# Substitutions in a nanobody designed against YdeB

The target is the putative transcription factor YdeB from Clostridium saccharobutylicum.

Target sequence: MFSIGDKVVYPMQGIGIVEKIEDKVFSGKNKEYIIIKIFSNNLEIMIPSDKISNSNLRMISDNSTLDDILSSLNNMNNNSESLSSKERYQYNANKFKSGSLKDSAEVVYDLMLMNKEKALNTSEKQLYNIAHKFLVDEVSLIKDITESEATNFLHLDLN

Starting nanobody, numbered sequentially: DVQLVESGGGLVQAGGSLRLSCAASGFTISSYNMYWGRQAPGKGREWVSGILPEPGVTAYASSVKGRFTISRDNAKNTLYLQMNNLKPEDTALYYCVKVEPLSIVTNDVSDEGKYWGQGTQVTVSS

Co-folded model of the target and the binder:
Amino acid sequence: MFSIGDKVVYPMQGIGIVEKIEDKVFSGKNKEYIIIKIFSNNLEIMIPSDKISNSNLRMISDNSTLDDILSSLNNMNNNSESLSSKERYQYNANKFKSGSLKDSAEVVYDLMLMNKEKALNTSEKQLYNIAHKFLVDEVSLIKDITESEATNFLHLDLN
Amino acid sequence: DVQLVESGGGLVQAGGSLRLSCAASGFTISSYNMYWGRQAPGKGREWVSGILPEPGVTAYASSVKGRFTISRDNAKNTLYLQMNNLKPEDTALYYCVKVEPLSIVTNDVSDEGKYWGQGTQVTVSS
Repeated sequence: MFSIGDKVVYPMQGIGIVEKIEDKVFSGKNKEYIIIKIFSNNLEIMIPSDKISNSNLRMISDNSTLDDILSSLNNMNNNSESLSSKERYQYNANKFKSGSLKDSAEVVYDLMLMNKEKALNTSEKQLYNIAHKFLVDEVSLIKDITESEATNFLHLDLN
Repeated sequence: DVQLVESGGGLVQAGGSLRLSCAASGFTISSYNMYWGRQAPGKGREWVSGILPEPGVTAYASSVKGRFTISRDNAKNTLYLQMNNLKPEDTALYYCVKVEPLSIVTNDVSDEGKYWGQGTQVTVSS
């Protein structure tokens, strides 16, 4: 259940806020909609309240969840290393679609490792940029720090 | 091959209605972010309304909210835009757009990560 003012993550669209909850009439039935304003582009997304459980819309994570996820990256067994470059890209792209913080962090980490072996191609770099941006944005909100500070904290740059 | 064919445009008086259709082939429309864009004479492209893969999840530009309704028919693989209470400023070439899965900027009208149809003309007379 979401309330006005909640900070949320909509998979593939980014981080936003529950701006409004509105009733609308559709086919003679009153239907409640949740309106999410996405921070990056100010887009208002309208979600039927009875379809919320069918979406991966989630609250931003807490600090302990973030810390557990980041700690787990150091011990991550990367089974994707056996995949061809095309298969590994598709694996990471599909994983990013879940919208979870854990999956996003793992995708960024895997792409960073791939870049150490061979510079990422255009598609791989685009996926990294989007996933890293969302990760930085969520960390910034969780820890109440700047985007630059969150980037430095994560230390998941392609260098 | 990805193909998007728009239809349903025409000349209509202010206050009137039109329903645009976009027949899609080469992909399943319910699996992608889809939107309608438009370009008025002498103006840049404008994002109008989008629909996401999740059932019932839509978004609208403020200029059309309450007047336009985006929908899709998955069985016909067709995207629709119901346009009511049309105004002269709605006059434009209207495009159906498929967004690649990793292109997250829904109101970005650039060509990157997108497939555009040829468009259908809507002209609203005063």

All structures and binding effects are model predictions, and experiments might show otherwise.

## Glu54 to Leu, Ser110 to Thr

The nanobody's CDR2 residue Glu54 hydrogen-bonds to and rests against target Tyr10, while Ser110 in CDR3 has no stable contact. Predicted affinity falls relative to the starting design, which remains the reference. Leu54 lies against target Asn54 and Ser55, and Thr110 stays unengaged. Losing the hydrogen bond may contribute, though neither substitution is tested alone.

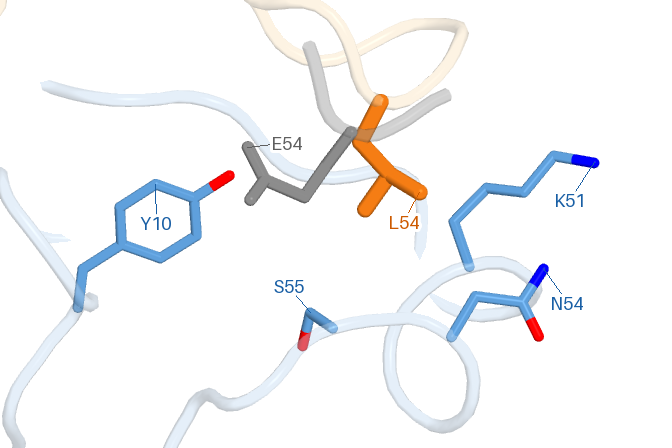
Glu54 to Leu near target Tyr10, Asn54 and Ser55, with the old side chain gray, the new one orange and target residues blue. Here and below, any dashes link polar atoms that lie close in one sampled model; some don't hold up in repeat predictions, and the text doesn't count them.

## Leu52 to Gly, Glu112 to Asp

Leu52 in CDR2 nestles against target Tyr10, Gln13 and Ile45, and Glu112 in CDR3 grazes target Gln126. Predicted affinity falls sharply, and the mutant cannot be placed reliably. Glycine has no side chain, so it probably leaves a cavity in the interface.

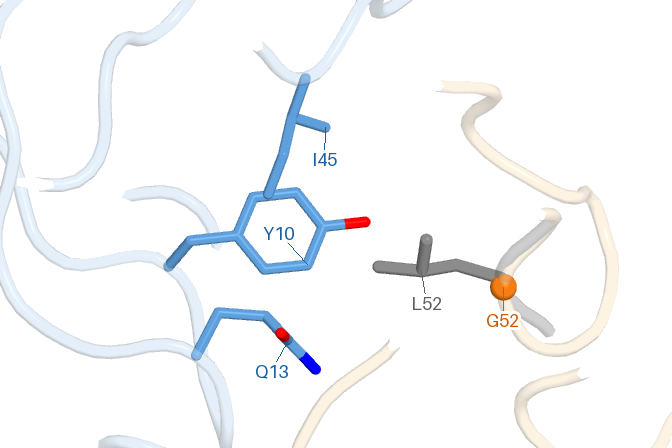
Leu52 to Gly, overlaid on the reference pose, with target Tyr10, Gln13 and Ile45.

## Glu54 to Asn, Val57 to Met, Ile104 to Leu

Glu54 and Val57 both meet target Tyr10, with Val57 also reaching target Ile47. In CDR3, Ile104 contacts target Ile130 and Phe134. A steep fall in predicted affinity follows, with no dependable binding geometry. The two hydrophobic sites may be sensitive to shape, but any of the substitutions could be responsible.

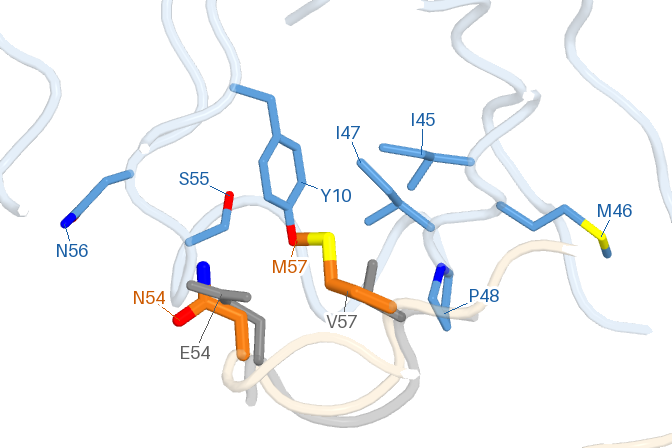
Val57 to Met and Glu54 to Asn near target Tyr10, Ile47 and Ser55.

## Pro55 to Leu, Asn107 to Phe

Pro55 in CDR2 brushes target Pro48 and Lys51, and Asn107 in CDR3 hydrogen-bonds to the backbone of target Asn41. Predicted affinity falls markedly, and the mutant's placement is uncertain. A phenyl ring cannot supply asparagine's side-chain hydrogen bonds, which may explain part of the loss.

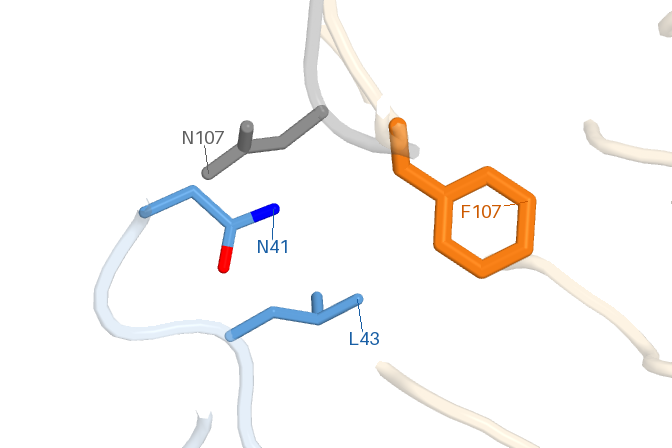
Asn107 to Phe, overlaid on the reference pose, with target Asn41 and Leu43.

## Pro55 to Val, Thr106 to Arg

Pro55 lies at the edge of the interface, and Thr106 in CDR3 leans on target Leu43. For this mutant, predicted affinity falls. Val55 grazes target Lys51, while Arg106 keeps the Leu43 contact and adds a backbone hydrogen bond with target Asn41. The nanobody's Val105 gains another with target Gln13, so the contacts do not explain the decline.

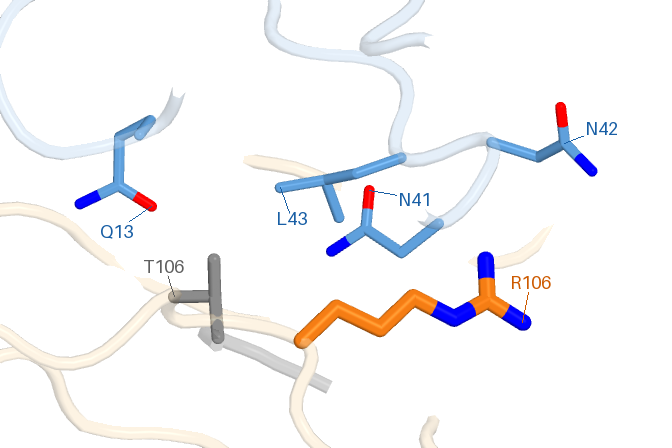
Thr106 to Arg near target Gln13, Asn41 and Leu43.

## Asn33 to Gln, Leu102 to Phe, Thr106 to Asn

Asn33 in CDR1 lightly touches target Gln13. In CDR3, Leu102 sits against target Met12, Phe96 and Leu127, and Thr106 against target Leu43. Predicted affinity rises, and this mutant becomes the reference. Phe102 keeps leucine's partners and adds target Ala93 and Ile130, whereas Gln33 and Asn106 make only glancing contacts. The larger ring plausibly fills this hydrophobic patch better, although its effect is not isolated.

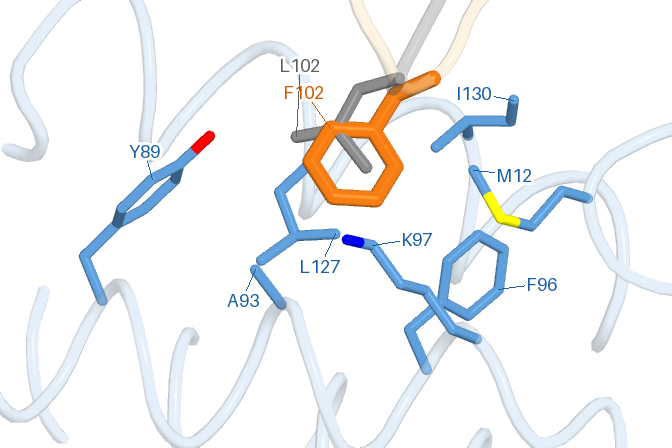
Leu102 to Phe among target Met12, Ala93, Phe96, Leu127 and Ile130.

## Leu52 to Ile, Val105 to Gly

Leu52 still contacts target Tyr10, Gln13 and Ile45, while Val105 in CDR3 has no lasting partner. The result is a large fall in predicted affinity, without a trustworthy model of the complex. Isoleucine branches nearer the backbone and may fit poorly, or glycine may loosen CDR3.

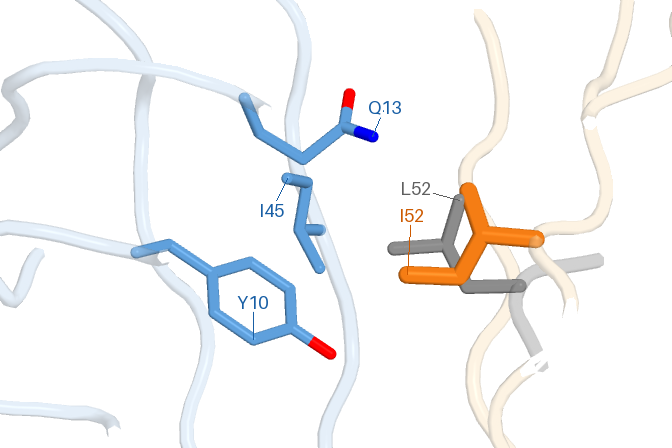
Leu52 to Ile beside target Tyr10, Gln13 and Ile45.

## Gly56 to Pro, Thr58 to Gln, Glu112 to Tyr

In CDR2, Gly56 skims target Tyr33, Met46 and Pro48, and Thr58 forms a main-chain hydrogen bond with target Met46. Glu112 is now unengaged. Predicted affinity falls steeply, and no convincing arrangement emerges. Proline restricts the backbone far more than glycine and could distort the segment that pairs with the target strand.

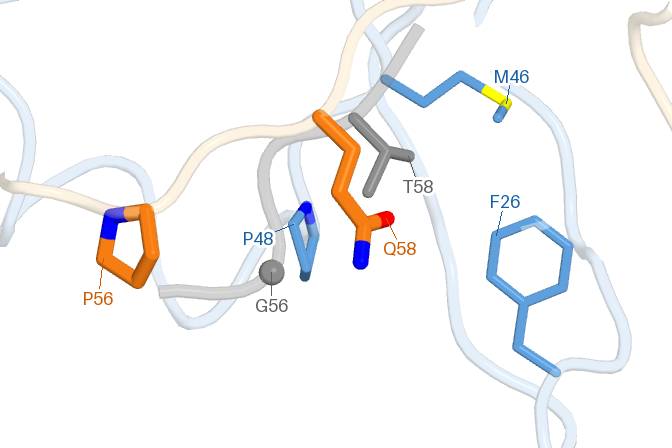
Thr58 to Gln and Gly56 to Pro near target Phe26, Met46 and Pro48.

## Pro55 to Lys, Gly56 to Asp

Both original residues brush target Pro48, and Pro55 also approaches target Lys51. Here predicted affinity falls heavily, leaving the binding mode unresolved. Lys55 may be repelled by Lys51, and the loop may need glycine's flexibility at position 56.

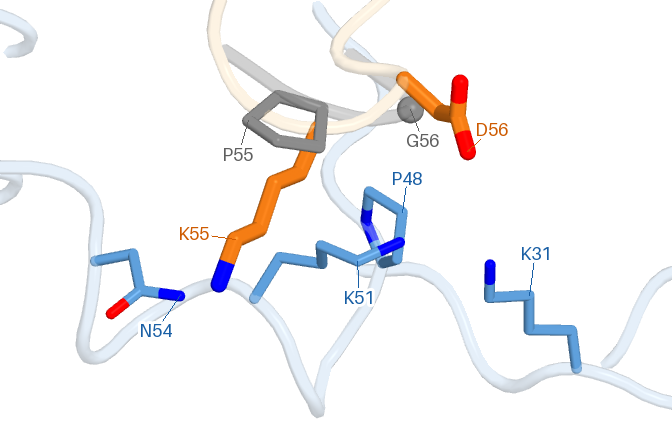
Gly56 to Asp and Pro55 to Lys near target Lys31, Pro48 and Lys51.

## Leu52 to Gly, Val57 to Thr

Leu52 covers target Tyr10, Gln13 and Ile45, and Val57 rests on target Ile47. Predicted affinity falls far below that of the reference, and the mutant finds no reliable position. Removing one hydrophobic side chain and making the other polar probably undermines CDR2's fit against this largely nonpolar surface.

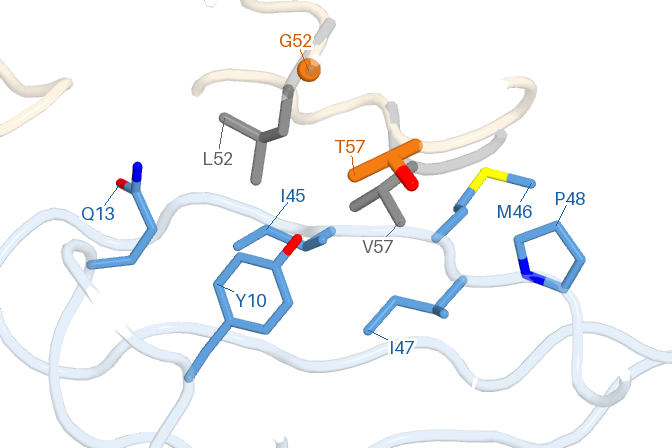
Val57 to Thr and Leu52 to Gly near target Tyr10, Ile45 and Ile47.

## Pro55 to Glu, Asn106 to Thr

Pro55 has only slight contact with target Pro48 and Lys51, as does Asn106 with target Asn41. With these substitutions predicted affinity rises, and both are carried forward. Glu55 lies along Lys51 and forms a salt bridge with it, while the restored Thr106 grazes target Gln13 and Asn41. Charge complementarity is the likelier cause, consistent with the losses in mutants carrying Leu, Val or Lys at position 55.

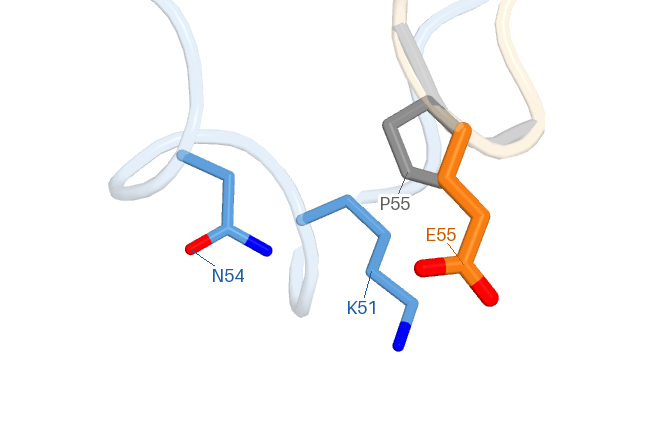
Pro55 to Glu beside target Lys51 and Asn54.

## Ser103 to Val, Val105 to Ala, Glu112 to Tyr

In CDR3, Ser103 skims target Ile130, Val105 skims target Asn41, and Glu112 has no steady partner. Predicted affinity is essentially unchanged, so the reference is kept. Val103 and Tyr112 both reach target Gln126, and Ala105 makes a backbone hydrogen bond with Asn41. These additions may be too peripheral to matter, or may be offset by losses such as Leu52's contact with target Ile45.

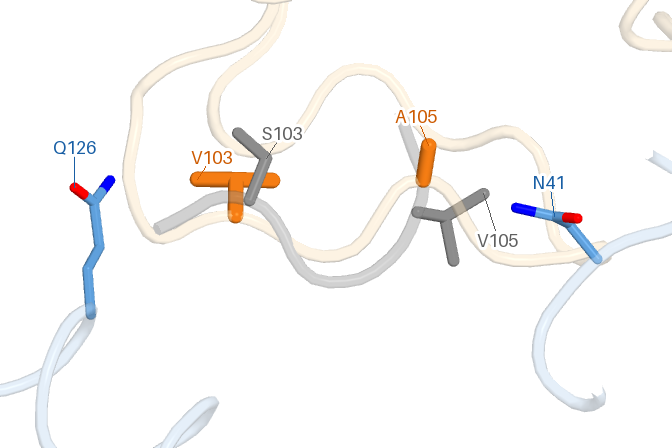
Ser103 to Val and Val105 to Ala with target Asn41 and Gln126.

## Pro53 to Gln, Pro101 to Ser, Val105 to Ala

Neither Pro53 in CDR2 nor Pro101 in CDR3 holds a target contact, and Val105 only brushes target Asn41. Predicted affinity falls sharply. None of the new residues engages the target, and although some contacts form elsewhere, Gln33 loses a hydrogen bond to target Gln13 and Glu55 its packing against target Lys51. Since the previous mutant tolerates Ala105, one or both prolines probably help to shape the loops.

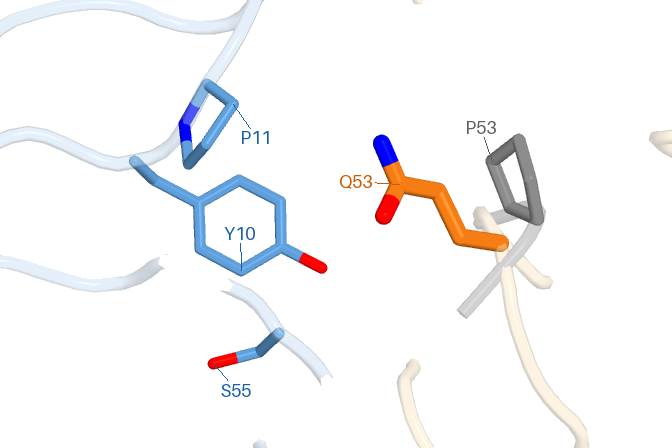
Pro53 to Gln near target Tyr10, Pro11 and Ser55.

## Glu55 to Ile, Thr58 to Phe, Thr106 to Gly

Glu55 forms the salt bridge with target Lys51, Thr58 pairs with the backbone of target Met46, and Thr106 grazes target Gln13 and Asn41. This combination brings a large fall in predicted affinity. Ile55 still touches Lys51 but cannot pair with its charge, Phe58 keeps the main-chain bond, and Gly106 remains marginal. The missing salt bridge may contribute, along with lost packing of Leu52 on target Ile45 and Glu54 on target Tyr10.

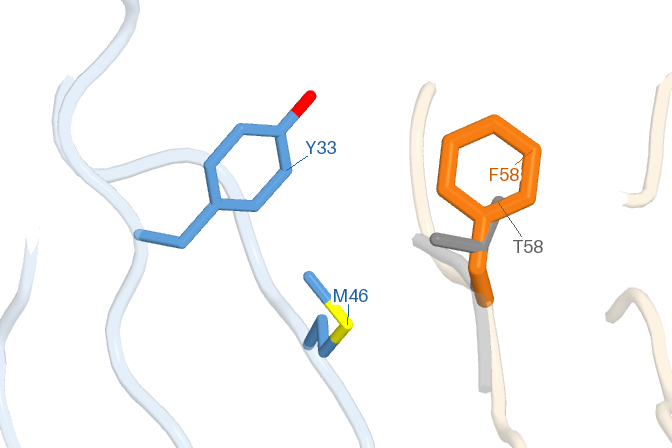
Thr58 to Phe beside target Tyr33 and Met46.

## Glu55 to Trp, Thr58 to Lys

The same CDR2 residues, Glu55 and Thr58, engage target Lys51 and Met46, respectively. Predicted affinity falls substantially, and the complex is not modelled with confidence. Tryptophan removes the negative charge and adds bulk, either of which could hurt, but Lys58 may share the responsibility.

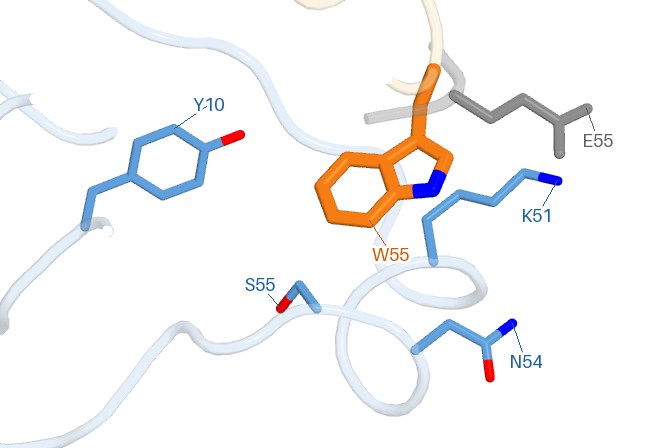
Glu55 to Trp near target Tyr10, Lys51 and Asn54.

## Glu54 to Leu, Ala59 to Leu

Glu54 hydrogen-bonds to target Tyr10, and Ala59 in CDR2 touches target Leu43. Predicted affinity rises, making this mutant the reference. Leu54 lies against target Asn54 and Ser55, and Leu59 spans target Leu43 and Ile45, although Leu52 loses its Ile45 contact. The nanobody's Tyr35 gains contact with Leu43, and its Tyr60 a main-chain bond with target Glu44. Because Leu54 also appears in the unfavorable first mutant, better hydrophobic filling by Leu59 is the likelier explanation, though the background differs too.

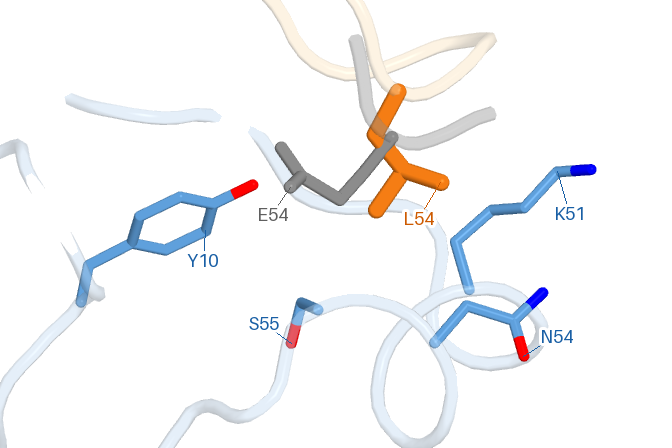
Glu54 to Leu near target Tyr10, Asn54 and Ser55.

## The resulting design

The last mutant is the best overall, with a confidently modelled interface and a predicted affinity far above the starting design's. It carries Asn33 to Gln, Glu54 to Leu, Pro55 to Glu, Ala59 to Leu and Leu102 to Phe.

Final sequence: DVQLVESGGGLVQAGGSLRLSCAASGFTISSYQMYWGRQAPGKGREWVSGILPLEGVTLYASSVKGRFTISRDNAKNTLYLQMNNLKPEDTALYYCVKVEPFSIVTNDVSDEGKYWGQGTQVTVSS

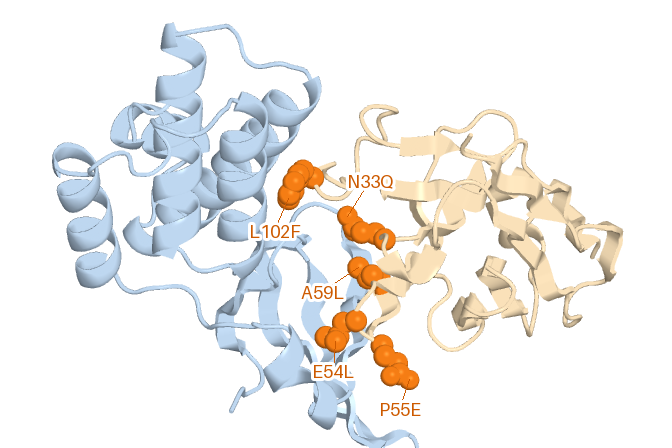
The final complex, with the target pale blue, the nanobody pale orange and the substituted side chains as orange spheres.

## What the predictions favor

The predictions favor hydrophobic side chains on two target surfaces. On the first, formed by target Tyr10, Leu43, Ile45 and Ile47, the nanobody places Leu52, Val57, Leu59 and framework Trp47. The second, around target Met12, Phe96, Leu127 and Ile130, suits an aromatic ring at position 102, with Ile104 alongside.

Polar contacts complete the interface. The nanobody's Thr58 and Tyr60 pair with the backbone of target Met46 and Glu44, Gln33 and Tyr35 hydrogen-bond to target Gln13, and Asn107 engages target Ser40 and Asn41. Framework Lys65 forms salt bridges with target Glu22 and Glu44. Glutamate is favored at position 55, near target Lys51, although that salt bridge is not among the final model's steady contacts.

The changes to avoid are shrinking or reshaping Leu52, placing positive charge or hydrophobic bulk at position 55, and replacing Gly56, Val57, Thr58 or the prolines at 53 and 101. Every mutant combines several substitutions, so these position-level preferences remain inferences.